# Side-chain swaps in a nanobody against a hydrolase

The target was a hydrolase with this sequence: MWSEAECRRYWASSGGDEALALAATIAGREGEQMLRNFLASMFTPEFPKADIARVTEGSLKMPRSAAAKLLLSVMQADFRDVLPLIQRPTLCIGGKESHLGPEVMPWITSQIPGAKVAMFDTRHFVHLEKPAEFNATACTFLKEVDAASQ

The starting nanobody (VHH), numbered sequentially and not by an antibody scheme, was: QVQLQESGGGLVQAGGSLRLSCAASGRTYSINFMGWFRKAPGKEREFVAAINEPLLYIYYADSVKGRFAFSRDNAKNTVYLQMNSLKPEDTAVYYCVAKVSPRFGIRLAERWDYWGQGTQVTVSS

A model of the two together, with the target as the first chain:
């Protein structure tokens, strides 16, 4: 059980005040434009603007308070101790220009027994920017898993 | 790898203004936050201001809010700190900082990956 002081230290170290300020902004009047900017930043400059707009309009249908909570949860999550416990066939996929940086997905892969990694010349949305290459890689992996279970 | 180059420090009288600049070079596309910390003699490194680059959202320490303005030049990987209404307690070495991870905790110095060499700001009474 945590003391009041321990709770305050955890709050500061996890960015609690930053998270609250961001969530309030996303839920408020500036939230739509902020989310549009964020989503656009997740694609390489070569990706068509019309396709970014289509993804953005779909994403903005979610209530912004829910979007804020989900985004902050993803940004604050830490499952590093769980990675070595994963004992299923695993393929890690990453974009070299993702906001996560090119080193994170290979590192995650190194922590999961037997995992494979595929890195693409994209930002965050690999399956949207390079769908043919993504599908070929994923299907090859799934076939390998199926063959090994037979 | 990111390199950060600060400029603009100096000596100024209380009530005066200074503008700090920081140019970033190297693998800047992976940077999620850029910002400023300061270190005064006998004090720990203190958060001053930062921008979340993908969201274009700017954070300020309470002690500088309303007096300092953070900005950036979209074309040049450069951020600025306009410091107005300077006080003797603003005297410090100011560091440009960059953070790769998109995770929060931006007020904690240990969460920042890249640090410039620092530029001295001295505010006389």
């Amino acid at each position: 059980m945590w003391s009041e002081a321990e709770c305050r230290r955890y709050w500061a170290s996890s960015g609690g005040d930053e998270a609250l300020a961001l969530a309030a902004t996303i839920a408020g009047r500036e939230g739509e434009q902020m989310l549009r900017n964020f989503l656009a930043s997740m694609f390489t400059p070569e990706f068509p603007k019309a396709d970014i707009a289509r993804v953005t309009e779909g994403s903005l249908k979610m209530p912004r308070s829910a979007a804020a909570k989900l985004l902050l949860s993803v940004m604050q999550a830490d499952f590093r101790d769980v990675l070595p416990l994963i004992q299923r066939p695993t393929l890690c996929i990453g974009g070299k220009e993702s906001h996560l940086g090119p080193e994170v997905m290979p590192w995650i892969t190194s922590q999961i027994p037997g995992a494979k990694v595929a890195m693409f010349d994209t930002r965050h949305f690999v399956h949207l920017e390079k769908p043919a290459e993504f599908n070929a890689t994923a299907c090859t992996f799934l076939k390998e898993v199926d063959a090994a279970s037979q | 790898q990111v390199q950060l180059q600060e400029s603009g420090g100096g000596l100024v009288q209380a009530g005066g203004s200074l503008r700090l600049s920081c140019a970033a070079s190297g693998r800047t596309y992976s940077i999620n936050f850029m910002g400023w910390f300061r270190k005064a003699p006998g004090k720990e490194r203190e958060f001053v201001a930062a921008i979340n680059e993908p969201l274009l959202y700017i954070y300020y320490a309470d002690s500088v809010k309303g007096r300092f303005a953070f900005s950036r030049d979209n074309a040049k990987n450069t951020v600025y700190l306009q410091m107005n209404s300077l006080k003797p307690e603003d005297t410090a070495v100011y560091y440009c900082v960059a953070k790769v991870s998109p995770r929060f905790g931006i007020r904690l110095a240990e969460r920042w990956d890249y640090w410039g060499q620092g530029t001295q700001v001295t505010v006389s009474s």

All structures and binding effects here were computed, so none should be taken as an experimental result.

## Around the target's His99 and Glu18

The first candidate was P102Y, in the binder's CDR3. Its predicted effect on target binding: probable impairment. The binder's Pro102 had rested against the target's Leu100, and with tyrosine there the complex could not be modelled reliably. Proline is compact and restricts the backbone, so extra bulk or a looser loop may have been responsible, but there were no new contacts to check. The starting design stayed.

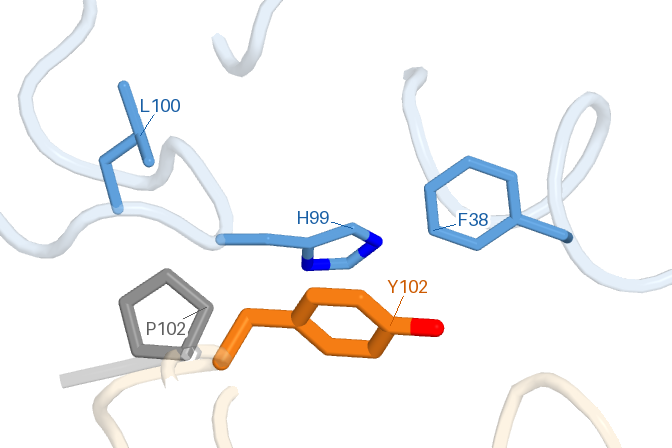
P102Y near target Phe38, His99 and Leu100, with the old side chain in gray, the new one in orange and the target's residues in blue. These views use one predicted model apiece and draw its polar contacts as dashes; some don't hold up in repeat predictions, and the text doesn't count them.

Following R27I+N32H, both in CDR1, the target was predicted to be bound far worse than by the starting design. The binder's Arg27 had only grazed the target's own Pro102, whereas Asn32 had lain against target His99 and hydrogen-bonded to its backbone. No dependable binding geometry emerged for the pair, and it was dropped. Asn32 had more to lose, although this candidate could not separate the swaps.

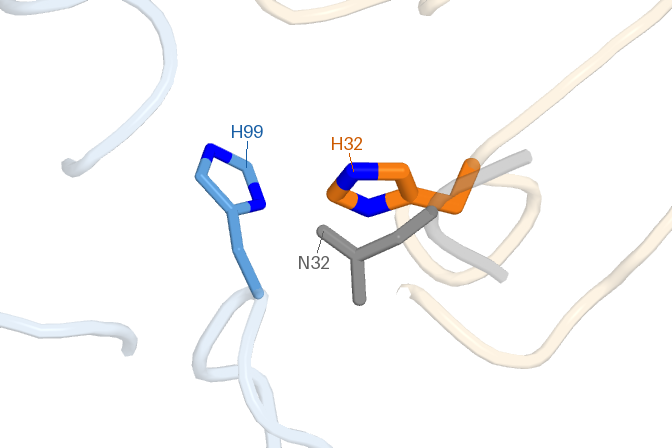
The N32H swap beside target His99.

F104Y+L108V, both in CDR3 — predicted call: better. The binder's Tyr104 kept the phenylalanine's contacts with target Gly15, Glu18, Leu22 and Met75, though not Ala19, and Val108 touched target Ser13 as the leucine had. Elsewhere, the binder's Arg27 settled against target Pro102, while the backbone of Ile106 lost its hydrogen bond to target Glu18. These mixed changes did not clearly explain the gain. Both swaps were carried forward in the best design so far.

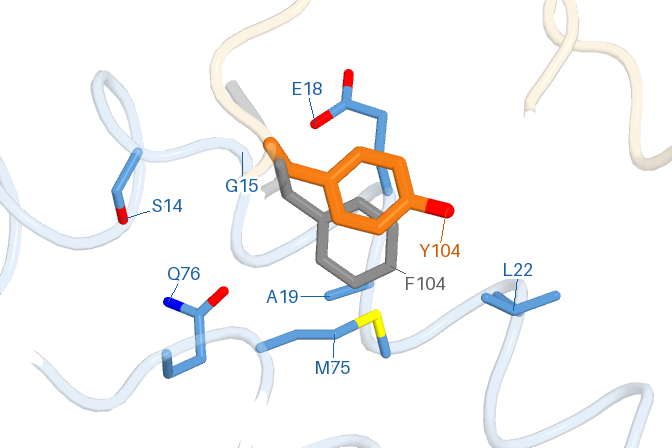
F104Y among target Ser14, Gly15, Glu18, Ala19, Leu22, Met75 and Gln76.

N32R on the target, as modelled: probable impairment, and a large one. The binder's Asn32 had been hydrogen-bonded to the backbone of target His99, and with arginine the nanobody found no convincing placement. This time position 32 had changed alone. A short amide can meet a backbone group at close range, where a long, charged side chain probably could not fit. Asn32 was retained.

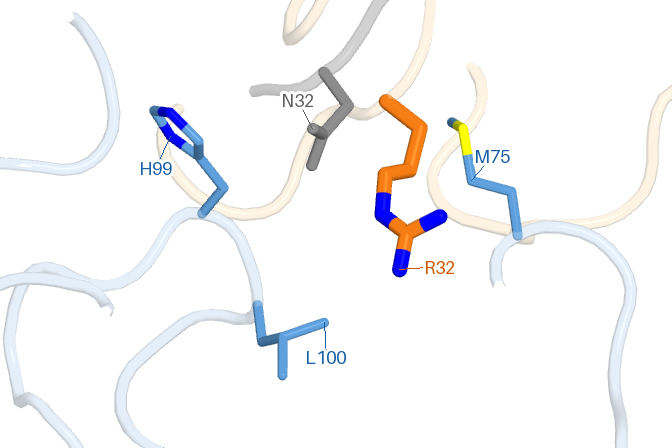
N32R with target Met75, His99 and Leu100.

## The hydrophobic patch and the surrounding loops

Following L55F in CDR2, the target was expected to be bound far better than by the best design so far. The binder's Leu55 had sat against target Leu22, Met34 and Phe38, all nonpolar residues on helices. Phe55 kept those partners and also reached target Ile26 and Leu71, and the neighbouring binder Pro54 gained a main-chain hydrogen bond with target Phe38. The likely reading was that leucine had underfilled this patch and the broader ring buried more of it. The swap was kept.

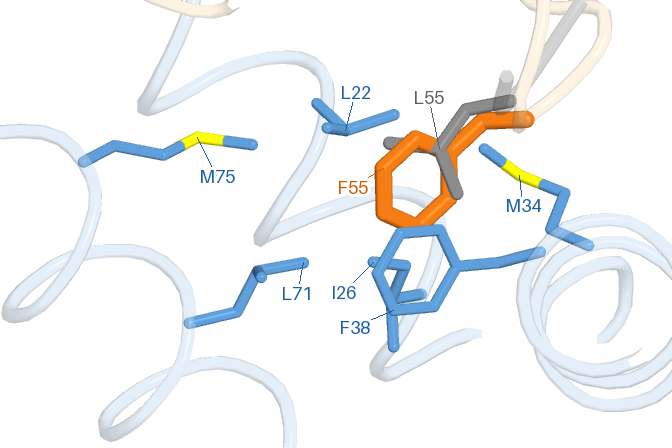
L55F among target Leu22, Ile26, Met34, Phe38, Leu71 and Met75.

G105Y in CDR3 — computed call: worse. The binder's Gly105 had only brushed target Ser13, Ser14 and Gly15. Tyrosine made fuller contact with the serines, but the binder's Arg107 came away from target Glu18. Glycine permits backbone shapes that other residues strain to adopt, so the ring may have gained its contacts at the expense of the loop's fit. Gly105 stayed.

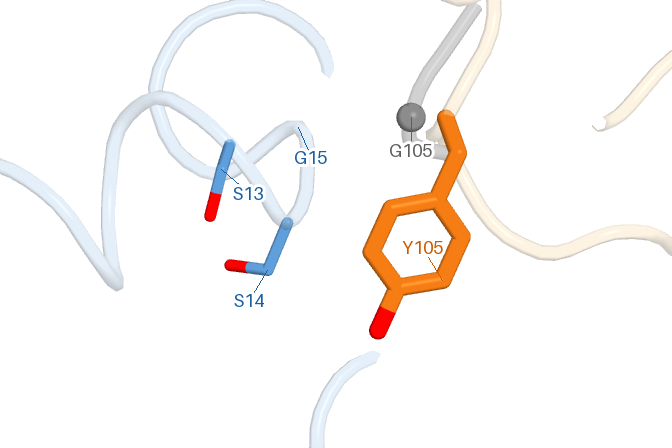
G105Y beside target Ser13, Ser14 and Gly15.

For Y29F+V100L, in CDR1 and CDR3, the predicted effect on binding was a probable wash. The binder's Phe29 leaned on target Glu97 as the tyrosine had, and Leu100, like the valine before it, hardly reached target His99. Removing a hydroxyl and adding a carbon had left the contacts much as they were. Neither swap was adopted.

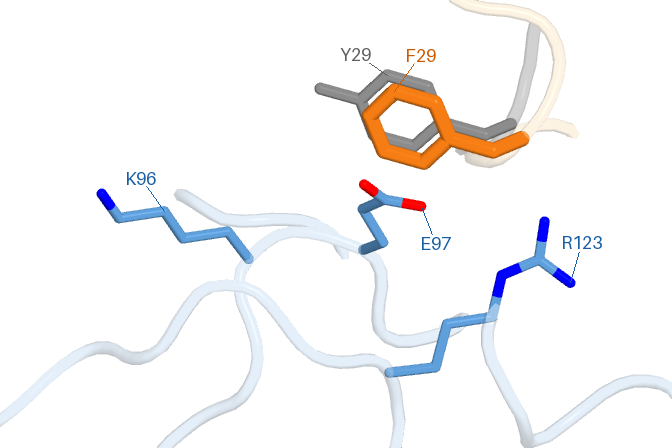
Y29F near target Lys96, Glu97 and Arg123.

Following Y59W+Y104L, in CDR2 and CDR3, modelled binding was worse than for the best design so far. The binder's Trp59 preserved the tyrosine's contact with target Glu18 and the hydrogen bond to its backbone, and added target Leu22. The binder's Leu104 touched target Gly15, Glu18, Ala19 and Met75, just as Tyr104 had. The contacts therefore did not explain the decline. A flat ring may have suited position 104 better than a branched chain, but the tryptophan could also have been at fault. Both were discarded.

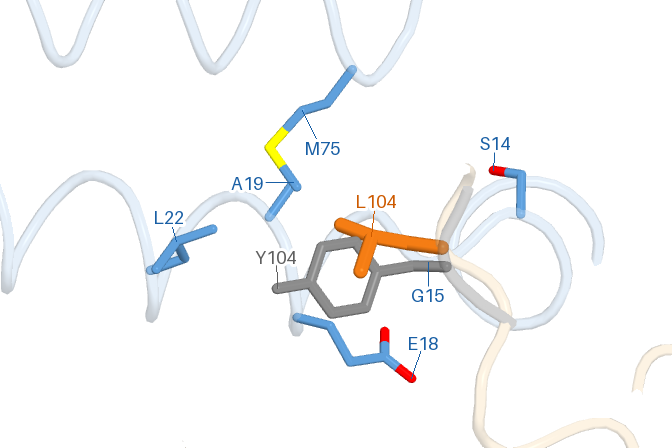
Y104L with target Ser14, Gly15, Glu18, Ala19, Leu22 and Met75.

## CDR3 along the target's Tyr10 to Ser14

R111K in CDR3 — predicted call: no real difference. The binder's Lys111 hydrogen-bonded to the backbone of target Ser13, as Arg111 had. Both are long, positively charged donors, so the contact apparently did not require arginine's guanidinium group. The best design so far was unchanged.

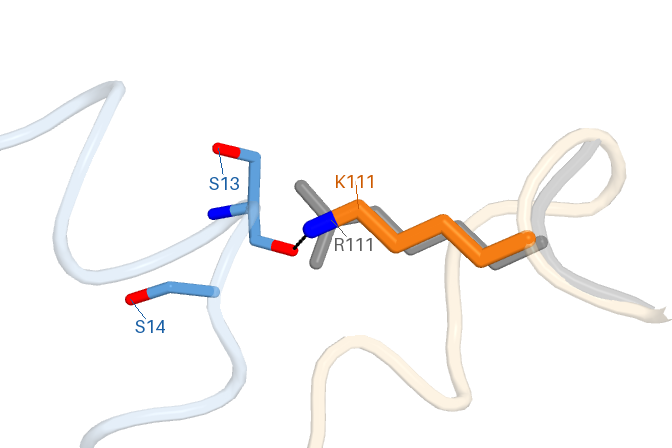
R111K beside target Ser13 and Ser14.

R111Y on the target, as computed: probable improvement. The binder's Tyr111 gave up the hydrogen bond to target Ser13 and lay against target Ala12 and Ser13 instead. Further along CDR3, Val100 and Ser101 came into contact with target Tyr10, with Ser101 also hydrogen-bonding to its backbone, while Tyr104 lost touch with target Gly15. The ring may have helped the loop seat along this stretch, a benefit that would have outweighed an easily solvated polar contact. R111Y joined the best design so far.

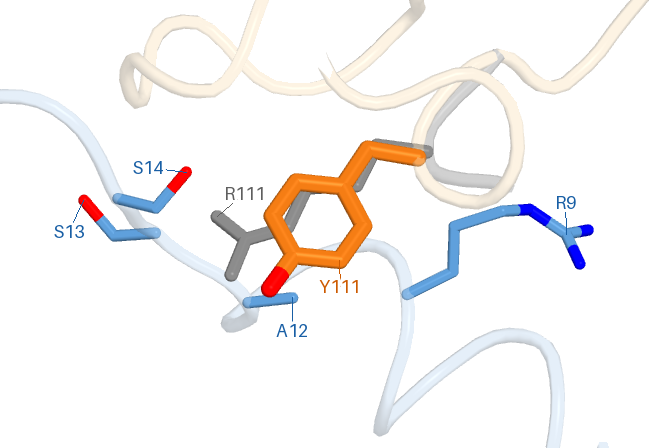
R111Y with target Arg9, Ala12, Ser13 and Ser14.

Following R27N+S101N, in CDR1 and CDR3, the target was predicted to be bound worse than by the best design so far. The binder's Arg27 had been touching target Pro102 and forming a salt bridge with target Glu103, whereas the shorter, neutral Asn27 held no lasting contact. The binder's Asn101 reproduced the serine's interactions with target Tyr10, but the loop around it changed. Val100 left target Tyr10, and Tyr104 and Gly105 lost their main-chain hydrogen bonds with target Ser14, although the binder's Arg103 gained one to the backbone of target Met75. Either the missing charge pair or the disturbed loop could have accounted for the result, and neither swap was kept.

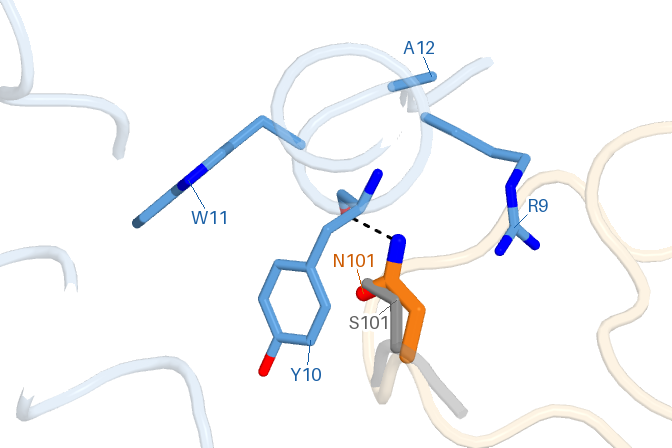
S101N near target Arg9, Tyr10, Trp11 and Ala12.

## The binder's aromatic contacts and their neighbours

Y104F — modelled call: worse. The binder's Tyr104 had touched target Glu18, Ala19 and Met75 while its backbone hydrogen-bonded to target Ser13 and Ser14. Phe104 kept the packing and added target Gly15, but those bonds disappeared. The binder's Tyr57 picked up target Ala21 yet lost its hydrogen bond to target Thr25, and target Tyr10 lost both its contact with binder Val100 and its bond to Ser101.

This reversal isolated one half of the earlier F104Y+L108V pair and supported the tyrosine on its own merits. The hydroxyl had no evident bonding partner, so it may have acted indirectly, through the position of the loop. Tyr104 stayed.

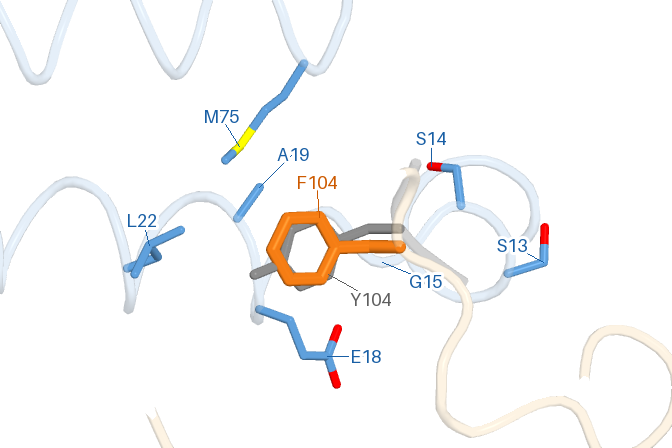
Y104F among target Ser13, Ser14, Gly15, Glu18, Ala19, Leu22 and Met75.

The prediction for Y57F+Y104D on the target: probable impairment. Without a hydroxyl, the binder's Phe57 could not hydrogen-bond to target Thr25, though it still touched target Leu22, Thr25 and Met34 and added Ala21. The binder's Asp104 bonded to the backbone of target Ala19, but lost target Met75 and put a negative charge close to target Glu18. The backbone bonds from binder positions 104 and 105 to the target's serines also went, as did Arg103's contact with target Ser13. Charge repulsion and lost hydrogen bonds were both plausible causes, and the pair was set aside.

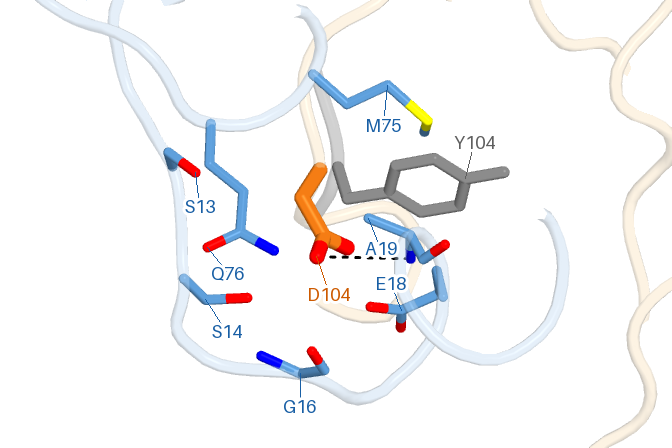
Y104D with target Ser13, Ser14, Glu18, Ala19 and Met75.

Following Y29F, this time alone, the target was expected to be bound worse than by the best design so far. Either ring rested on target Glu97, so the local contacts offered no explanation. The differences lay in CDR3, where the binder's Val100 and Ser101 let go of target Tyr10 and Tyr104 regained target Gly15. The earlier neutral result had included V100L and preceded the Tyr10 contacts, and either fact might have explained the discrepancy. Tyr29 was retained.

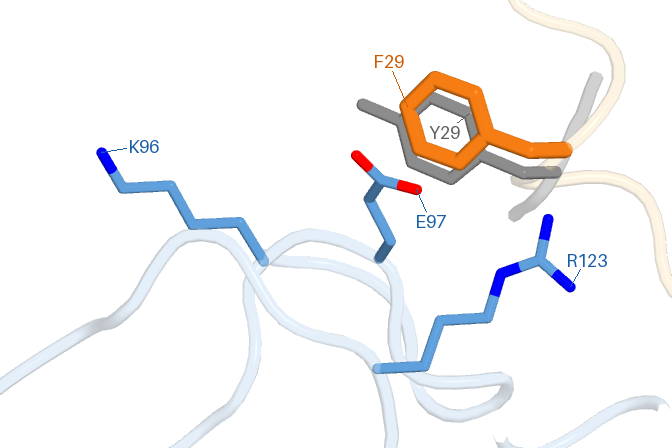
Y29F beside target Lys96, Glu97 and Arg123.

F55L+G105N — predicted call: far worse. The binder's Leu55 still met target Leu22, Phe38 and Leu71, but exchanged Ile26 for Met34. The binder's Asn105 touched target Ser14 without the glycine's main-chain hydrogen bond. Next door, Tyr104 lost its backbone bonds to target Ser13 and Ser14, and Arg103 lost contact with target Ser13. Earlier single swaps had favored both Phe55 and Gly105, so each change probably contributed, in unknown proportion. Neither was carried forward.

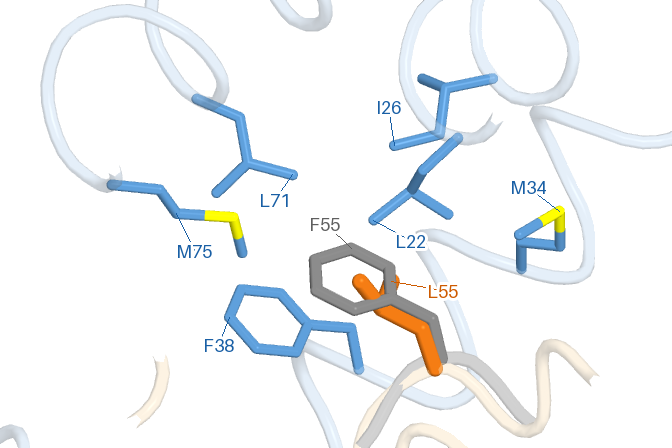
F55L among target Leu22, Ile26, Met34, Phe38, Leu71 and Met75.

N32D+S101G on the target, as modelled: probable impairment, by a wide margin. The binder's Asp32 still touched and hydrogen-bonded to target His99, but no longer to its backbone, perhaps because a carboxylate lacks the amide's donor group. The binder's Gly101 abandoned target Tyr10 for a main-chain bond with His99. The rest of CDR3 seemed to shift too: Val100 and Pro102 left target Tyr10, with the proline moving onto target Leu100, and Arg103 lost its bond to the backbone of target Trp11 and ended up near the like-charged target Arg80. The cost could not be assigned to either swap, and both were rejected.

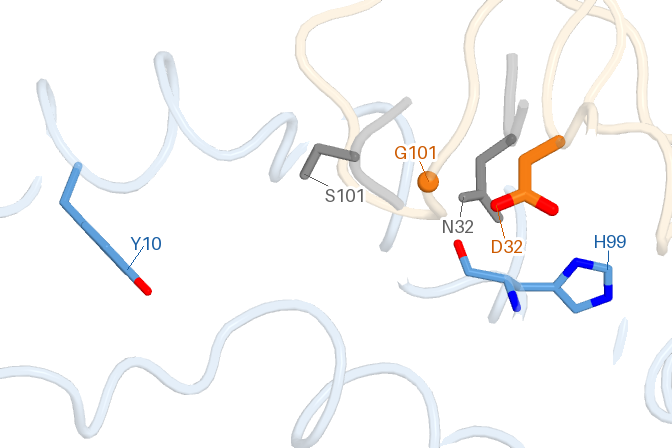
N32D+S101G with target Tyr10 and His99.

## The whole interface

The best design overall carried L55F+F104Y+L108V+R111Y. It was predicted to bind far better than the starting nanobody, and its interface was modelled with confidence.

Its sequence was: QVQLQESGGGLVQAGGSLRLSCAASGRTYSINFMGWFRKAPGKEREFVAAINEPFLYIYYADSVKGRFAFSRDNAKNTVYLQMNSLKPEDTAVYYCVAKVSPRYGIRVAEYWDYWGQGTQVTVSS

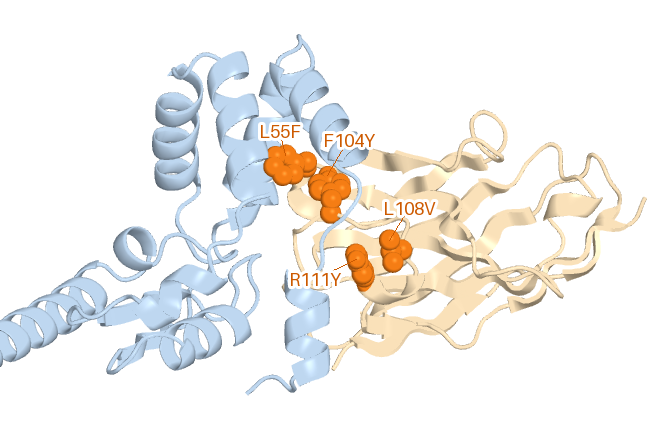
The final complex, with the target in pale blue, the binder in pale orange and the side chains that differ from the start as orange spheres.

Most clearly, the predictions favored a large aromatic at binder position 55, with phenylalanine covering target Leu22, Ile26, Phe38 and Leu71. They also favored a CDR3 lying along target Tyr10 to Ser14 and hydrogen-bonding to its backbone. That went with tyrosine at 104, tyrosine over a basic residue at 111, and glycine at 105. Val108 was never tested alone and may simply have been a passenger.

In CDR1, the predictions favored the short, neutral amide of Asn32 against the backbone of target His99 and, in the final setting, tyrosine at 29. The binder's Arg27, Tyr57, Tyr59 and Ser101 made polar contacts that looked worth preserving, although they were only changed in pairs. Its Arg107 and Asp113 formed salt bridges with target Glu18 and Arg9 respectively, but were never varied.

The changes to avoid, by these predictions, were bulk or charge at binder position 32, tyrosine in place of the binder's Pro102, larger residues at 105, a smaller hydrophobe at 55, and probably an acid facing target Glu18. Several losing candidates kept their local contacts while CDR3 lost its hold elsewhere, so a swap was best judged across the whole interface.